Designing a minibinder against a MerR family regulator

A tryptophan at the end of a helix was the most distinctive residue of this site, its broad indole ring followed by a loop phenylalanine and proline. It belonged to the target, a MerR family transcriptional regulator from Bacillota.

The target sequence, possibly a single domain of the protein, was: MFLFDYHGSSDKGAVEMNRKEVQAWFPLRDEELQSFEQAGLYDHPKAENGLMEYDDKDIKRLSLLVTLTQIGMNMEDIKTYIGYERCDIDQKSKKVLLLKKHRQALLEKLHDQQKCIDCLDMLLYDLQGCCCKR

The starting binder, 84 residues long, was: SLFKLFEEILDLGLETQRIAKKKKSKKAIEKVAKIMKAMSKYSNLKLFAFASASSSSSSSSSGGFSEEELNEIKKILEEIEKAL

A model of the two together, with the target as the first chain:
């Protein structure tokens, strides 16, 4: 059951999901979906009557958008990343640089959390005062 | 790779959803949605926990879903598709 045949039938090769169905799959608010649509981040959006219907490609794009948001990318960085995805010329190195930027930011956040744990450990040590004689 | 397995699960979810909608099975549509939502939420929890737990050896740690967990999810989706 492979997606080999798009011979004039969207029913065979594509799903169409409305906004409610999309929100049942992804933890997204209406505002977040609207911002993605307004930013033009989909290749072939359907906005026939003010409703957005999502096909297989839209859902795969949205899954990527959700991942980039979870990494901590703002809308400007998301637009940049999607621009690299759309480019006919492979932009692998630029995508890697952008992802490494956010990896570094996550590592710094991790380090800050470690400092908070260290502070908690000191407080716990002081409050468990019976160990102070040792 | 784990990214390839995530992509396979997404493809399977889309295929199962297509069949469930064609067969007008609201029960299957809801089951697929519940699984896909859990995948999205669980990914968030794993990312957040990873950032908190300070994994210094990312090569040995399962910085997210384990391959076994992802294969179990694939199996569940396949069973839903079979039932349609």
């Amino acid at each position: 059951m492979f997606l080999f045949d798009y011979h004039g039938s969207s029913d065979k090769g594509a799903v169409e999901m409305n906004r409610k169905e999309v929100q049942a799959w992804f933890p997204l608010r209406d505002e977040e979906l609207q911002s993605f649509e307004q930013a033009g981040l989909y290749d072939h959006p359907k906005a026939e009557n003010g409703l957005m219907e999502y096909d297989d490609k839209d859902i795969k794009r949205l899954s990527l958008l959700v991942t980039l948001t979870q990494i901590g990318m703002n809308m400007e960085d998301i637009k940049t990343y999607i621009g690299y995805e759309r480019c006919d010329i492979d932009q692998k190195s630029k995508k890697v640089l952008l992802l490494k930027k956010h990896r570094q930011a996550l590592l710094e956040k991790l380090h800050d959390q470690q400092k908070c744990i260290d502070c908690l450990d000191m407080l716990l040590y002081d409050l468990q005062g019976c160990c102070c004689k040792r | 790779s784990l990214f390839k397995l995530f992509e396979e699960i997404l493809d399977l979810g889309l295929e199962t959803q297509r069949i469930a909608k064609k067969k007008k099975s609201k029960k299957a549509i809801e089951k697929v949605a519940k699984i896909m939502k859990a995948m999205s939420k669980y990914s968030n929890l794993k990312l957040f926990a990873f950032a908190s737990a300070s994994s210094s050896s990312s090569s040995s740690s399962s910085g997210g879903f384990s391959e076994e967990e992802l294969n179990e999810i694939k199996k569940i989706l396949e069973e839903i598709e079979k039932a349609l």

All structures and effects on binding were computed, and none was tested by experiment.

The binder's first two helices surrounded that tryptophan, Trp25. The first also reached target Lys60, and the second ran toward target Gln70 and Ile71. Each mutant was made from the working design, the best binder up to that point.

In L14Y/E15Q/S55F, the main contact altered was first-helix Leu14, which lay against target Trp25, Asp56, Ile59 and Lys60. Binder Glu15 only grazed the target, and loop residue Ser55 had no lasting contact. In this binder, the substitutions were predicted to impair binding severely. No reliable binding mode emerged, perhaps because tyrosine was too large for the leucine's niche.

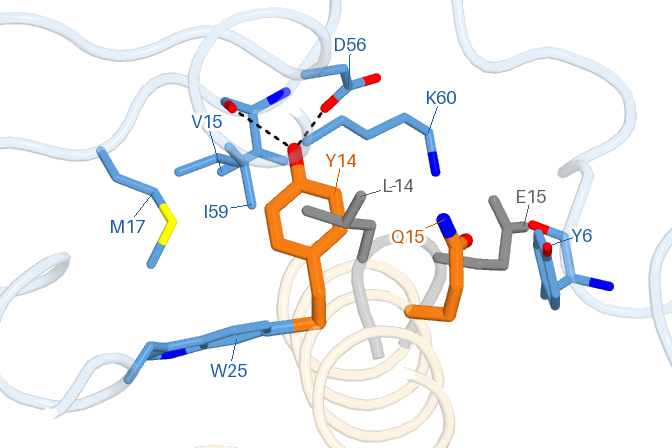
L14Y and E15Q near target Trp25, Asp56, Ile59 and Lys60, with old side chains gray, new ones orange and target residues blue. These views use one predicted model apiece and draw its polar contacts as dashes; some don't hold up in repeat predictions, and the text doesn't count them.

Q17D/L47E replaced first-helix Gln17, which rested on target Val15 and Trp25, and second-helix Leu47, which met target Ile71. Honestly, this mutant looked like a large step backward in the prediction. Its placement was uncertain, and either new carboxylate could have been costly to bury against nonpolar partners.

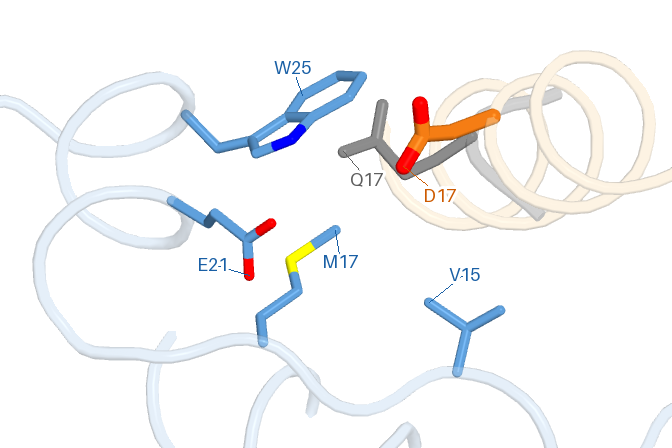
Q17D beside target Val15, Met17, Glu21 and Trp25.

Q17E/R18H/A33F changed the same glutamine, along with binder Arg18, which brushed a target loop, and second-helix Ala33, which sat on target Ala24. When these entered the working design, predicted binding declined sharply, leaving no dependable complex. An acid near target Glu21 and a ring replacing a methyl group were both plausible causes.

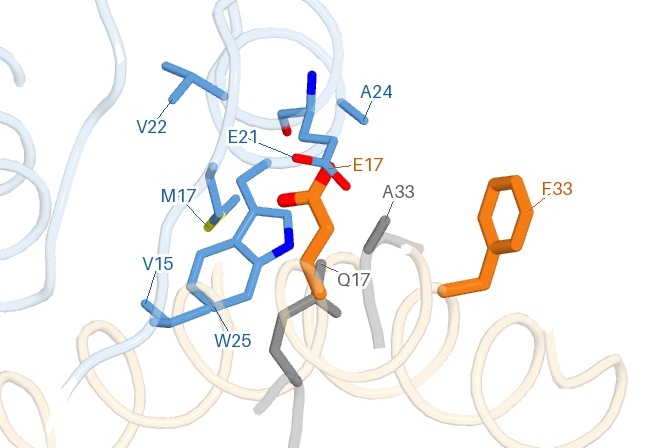
Q17E and A33F, overlaid on the earlier pose, near target Glu21, Ala24 and Trp25.

E15P/V32Q altered the binder's peripheral Glu15 and its second-helix Val32, which touched target Trp25. The pair greatly impaired modelled binding, and no clear pose remained. Proline may have disrupted the first helix, or glutamine may have been too polar for the indole.

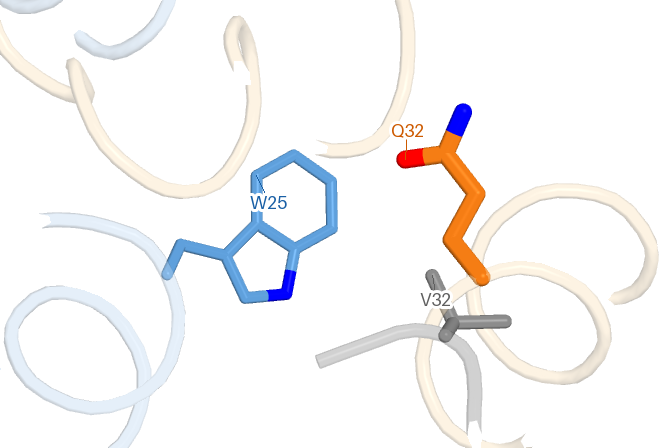
V32Q, overlaid on the earlier pose, beside target Trp25.

A33F/N44S changed two second-helix contacts, Ala33 with target Ala24 and Asn44 with target Gln70. The mutant looked like a major computed setback and could not be placed reliably. Crowding by phenylalanine was again a suspect, though serine's shorter reach might also have mattered.

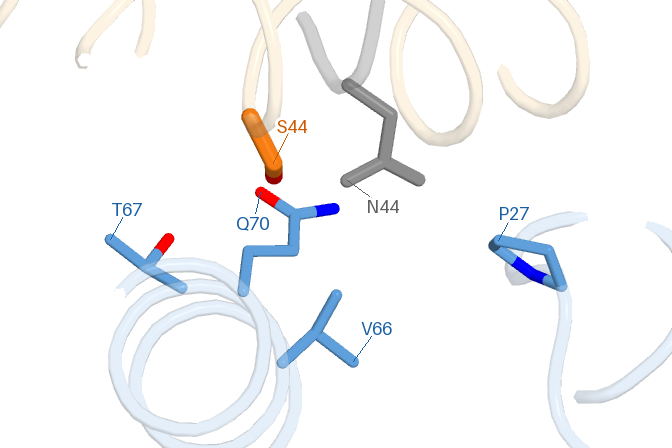
N44S, overlaid on the earlier pose, near target Thr67 and Gln70.

D11Y/L14A replaced binder Asp11, which formed a salt bridge with target Lys60, and Leu14, which lay between that lysine and target Trp25. With both introduced, predicted binding fell steeply. The complex was poorly defined, probably through loss of the charge pair, the leucine's bulk or both.

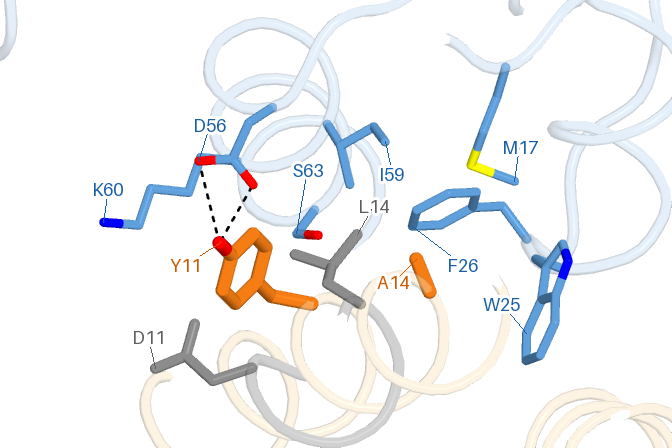
D11Y and L14A near target Trp25, Asp56, Ile59 and Lys60.

L14Y/R18N/S54H changed that nestled leucine again, with the binder's lightly touching Arg18 and its loop Ser54, which had no stable partner. The set was predicted to weaken binding badly and gave no trustworthy pose. Tyr14 had now fared poorly with different companions, strengthening the suspicion that it did not fit.

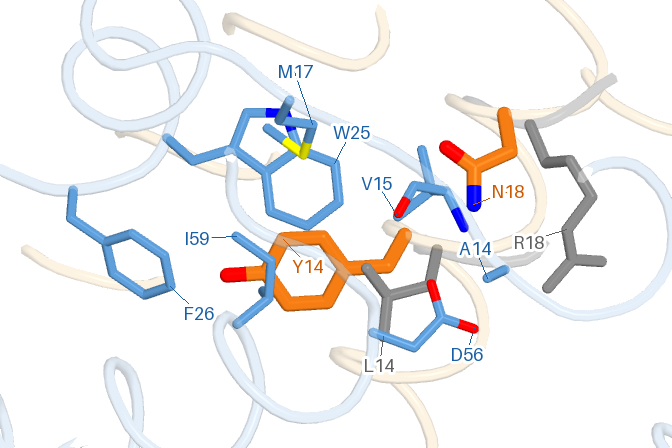
L14Y and R18N, overlaid on the earlier pose, near target Val15, Trp25 and Ile59.

L10R/K21F/N44M touched three binder contacts. Leu10 leaned on target Lys60, Lys21 paired with target Glu21 and hydrogen-bonded to the target's Glu16 backbone, and Asn44 met target Gln70. The modelled mutant looked far worse, with no settled position. Arginine may have repelled the target lysine, and phenylalanine could supply neither polar bond of Lys21.

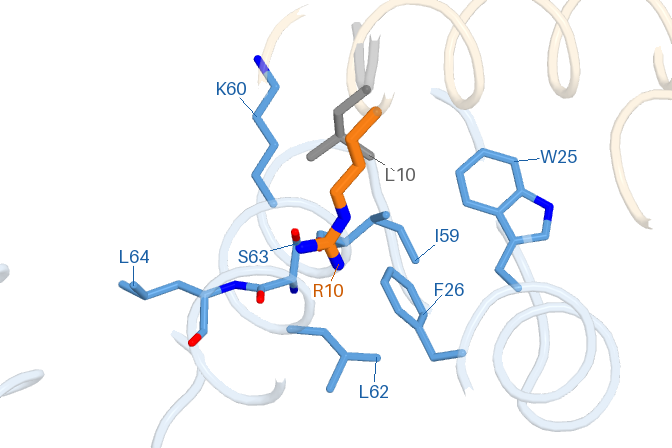
L10R, overlaid on the earlier pose, near target Trp25, Lys60 and Ser63.

E15I/S40I/F50L involved looser binder positions: Glu15 grazed target Leu3, second-helix Ser40 skimmed target Trp25 and its surroundings, and Phe50 made no consistent contact. With these substitutions, predicted binding held steady, and the starting binder remained the working design. Ile40 settled on target Trp25 and Phe26, and binder Leu10 reached the tryptophan, but binder Lys37 lost hydrogen bonds to the target backbone at Gln23 and Trp25. Gains and losses may have cancelled.

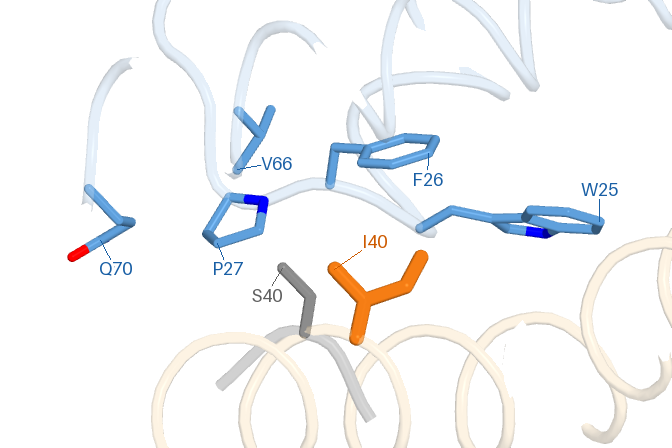
S40I beside target Trp25, Phe26 and Pro27.

G13S/Q17H changed binder Gly13, which scarcely reached target Trp25, and Gln17, one turn along, which contacted target Val15 and Trp25. Together they improved predicted binding and were carried forward. Ser13 now pressed on the tryptophan, while His17 met both it and target Met17. A small added side chain and a flat ring probably enclosed the indole better, though their contributions were not separated.

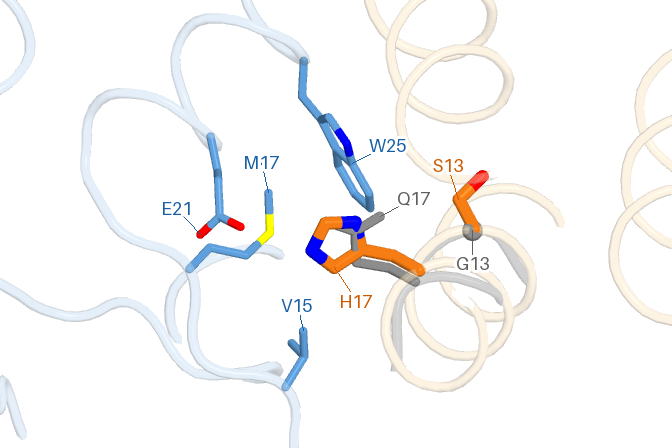
G13S and Q17H near target Val15, Met17 and Trp25.

S40Q/F48Y/A53S came next. In the new working design, Ser40 hydrogen-bonded to the target's Trp25 backbone and touched its Phe26 and Pro27, while binder Phe48 and Ala53 lacked steady partners. Honestly, the prediction looked like a wash, and the mutant was not kept. Gln40 retained the loop contacts but bonded to target Ser63 instead, possibly an even trade, and binder Lys37 lost touch with target Pro27.

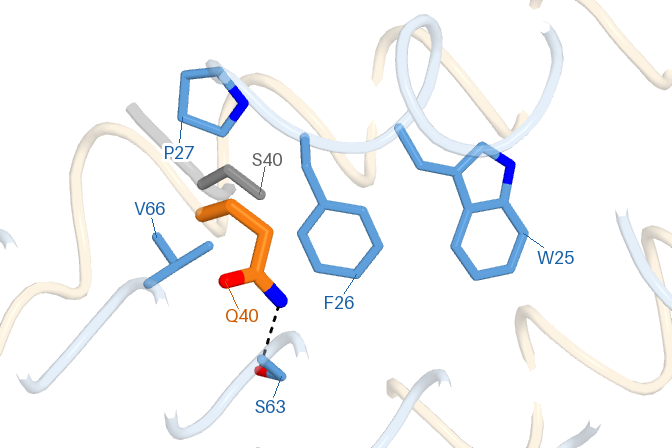
S40Q near target Phe26, Pro27 and Ser63.

L10M/A53S/E81L altered binder Leu10, on target Lys60, plus loop Ala53 and third-helix Glu81, neither in regular contact with the target. When they were introduced, computed binding improved, and this mutant became the working design. Met10 touched the same lysine and the other two gained no partners, so the contacts did not explain the improvement.

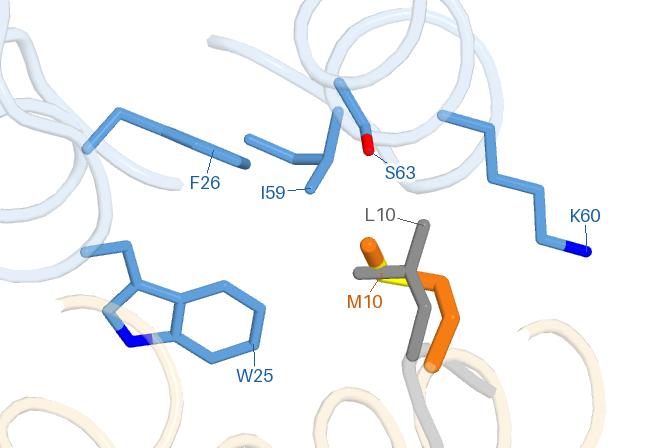
L10M near target Trp25, Ile59 and Lys60.

H17I/M36V replaced two binder residues on target Trp25: His17, which also met target Met17, and second-helix Met36. In this binder, they were predicted to impair binding greatly. Both new residues still reached the tryptophan, but Ile17 exchanged target Met17 for Val15, and binder Met10 and Lys37 lost contacts. The stiff, beta-branched side chains may have seated the helices less well.

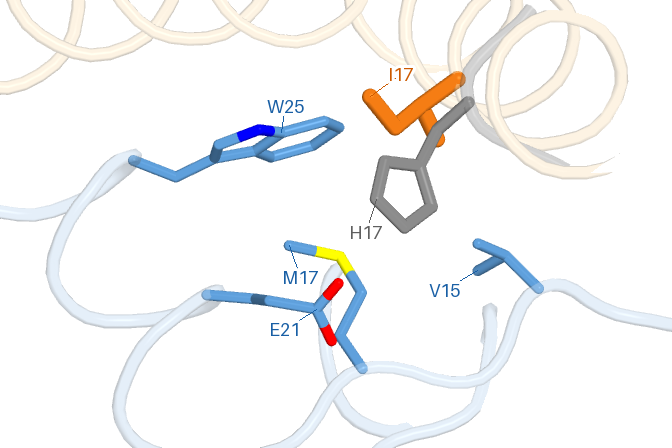
H17I beside target Val15, Met17 and Trp25.

M10L/S13G restored the starting residues at binder Met10, which touched target Lys60, and Ser13, which touched target Trp25. This looked like a step backward in the model. Gly13 hardly met the indole, the pose shifted, and binder Leu14 lost target Lys60, although binder Lys21 gained packing against target Glu21. At least one of Met10 and Ser13 therefore seemed useful.

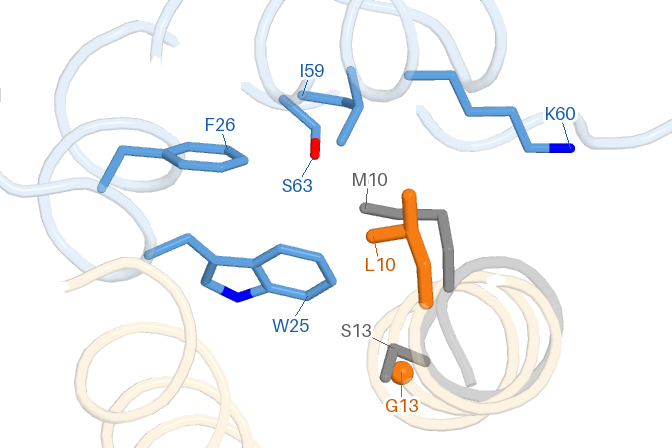
M10L and S13G near target Trp25, Phe26 and Lys60.

V32W/F48S changed binder Val32, on target Trp25, and Phe48, which by now rested on target Ile71. With these in the working design, predicted binding dropped sharply, and no convincing arrangement was found. A second indole may have crowded the first, or serine may have given up useful hydrophobic contact.

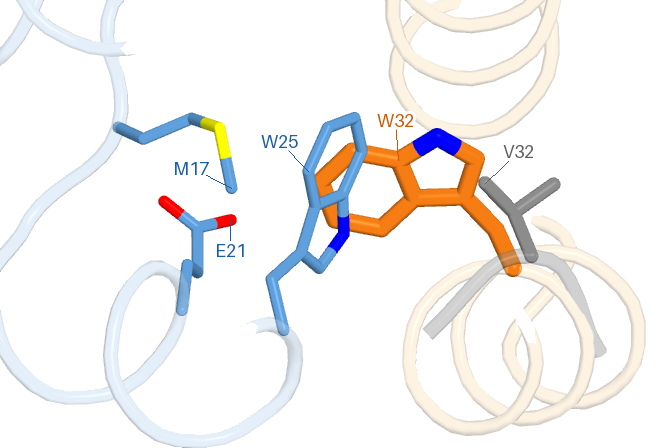
V32W, overlaid on the earlier pose, near target Met17, Glu21 and Trp25.

R18Q/K22G/M36L replaced binder Arg18, now hydrogen-bonded to the target backbone at Asp11 and Gly13, along with Lys22, which grazed that loop, and Met36, on target Trp25. The combination severely impaired modelled binding and left the pose unresolved. Lost loop bonds, a helix loosened by glycine or a poorer fit against the indole could each have contributed.

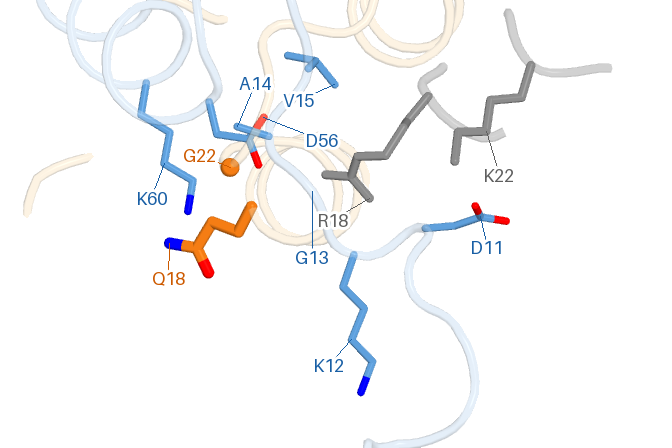
R18Q and K22G, overlaid on the earlier pose, near target Asp11, Gly13 and Val15.

K21R/A33F/N44Y changed binder Lys21, linked to target Glu16 and Glu21, Ala33, on target Ala24, and Asn44, now hydrogen-bonded to target Thr67 and Gln70. Honestly, the mutant looked like a large predicted loss. Arg21 kept both polar links and added target Val15, and Phe33 still touched target Ala24. However, Tyr44 made neither hydrogen bond, and binder Met10, Leu14 and Lys37 each lost a contact. The two new rings seemed likelier causes than the arginine, though none was tried alone.

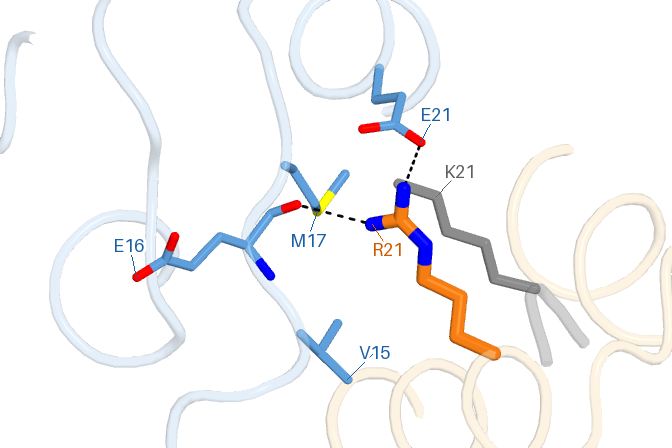
K21R near target Val15, Glu16 and Glu21.

The best design overall carried L10M/G13S/Q17H/A53S/E81L and was predicted to bind better than the start, with a confidently modelled interface. Its sequence was: SLFKLFEEIMDLSLETHRIAKKKKSKKAIEKVAKIMKAMSKYSNLKLFAFASSSSSSSSSSSGGFSEEELNEIKKILEEILKAL

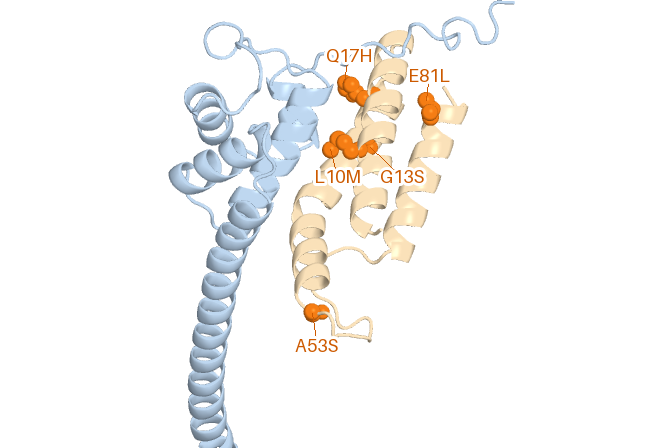
The final complex, with the target pale blue, the binder pale orange and side chains that differ from the start as orange spheres.

The predictions favored a close-fitting enclosure for target Trp25, built from a small serine at binder position 13, leucine at 14, a flat histidine at 17, compact valine at 32 and flexible methionine at 36. Beside it, binder Met10 lay on target Lys60, small Ala33 on target Ala24 and hydrophobic Phe48 on target Ile71. They also favored a polar rim, with binder Asp11 and Lys21 pairing with target Lys60 and Glu21, binder Arg18, Lys37 and Ser40 bonding to the target backbone, and binder Asn44 bonding to target Thr67 and Gln70. Binder position 40 appeared tolerant, accepting isoleucine or glutamine.

The predictions disfavored binders with aromatic rings at 14, 32 or 33, alanine at 14, acids at 17, glutamine at 32, branched residues at 36, proline in the first helix or broken salt bridges. Because every mutant carried several substitutions, each of these preferences remained an inference.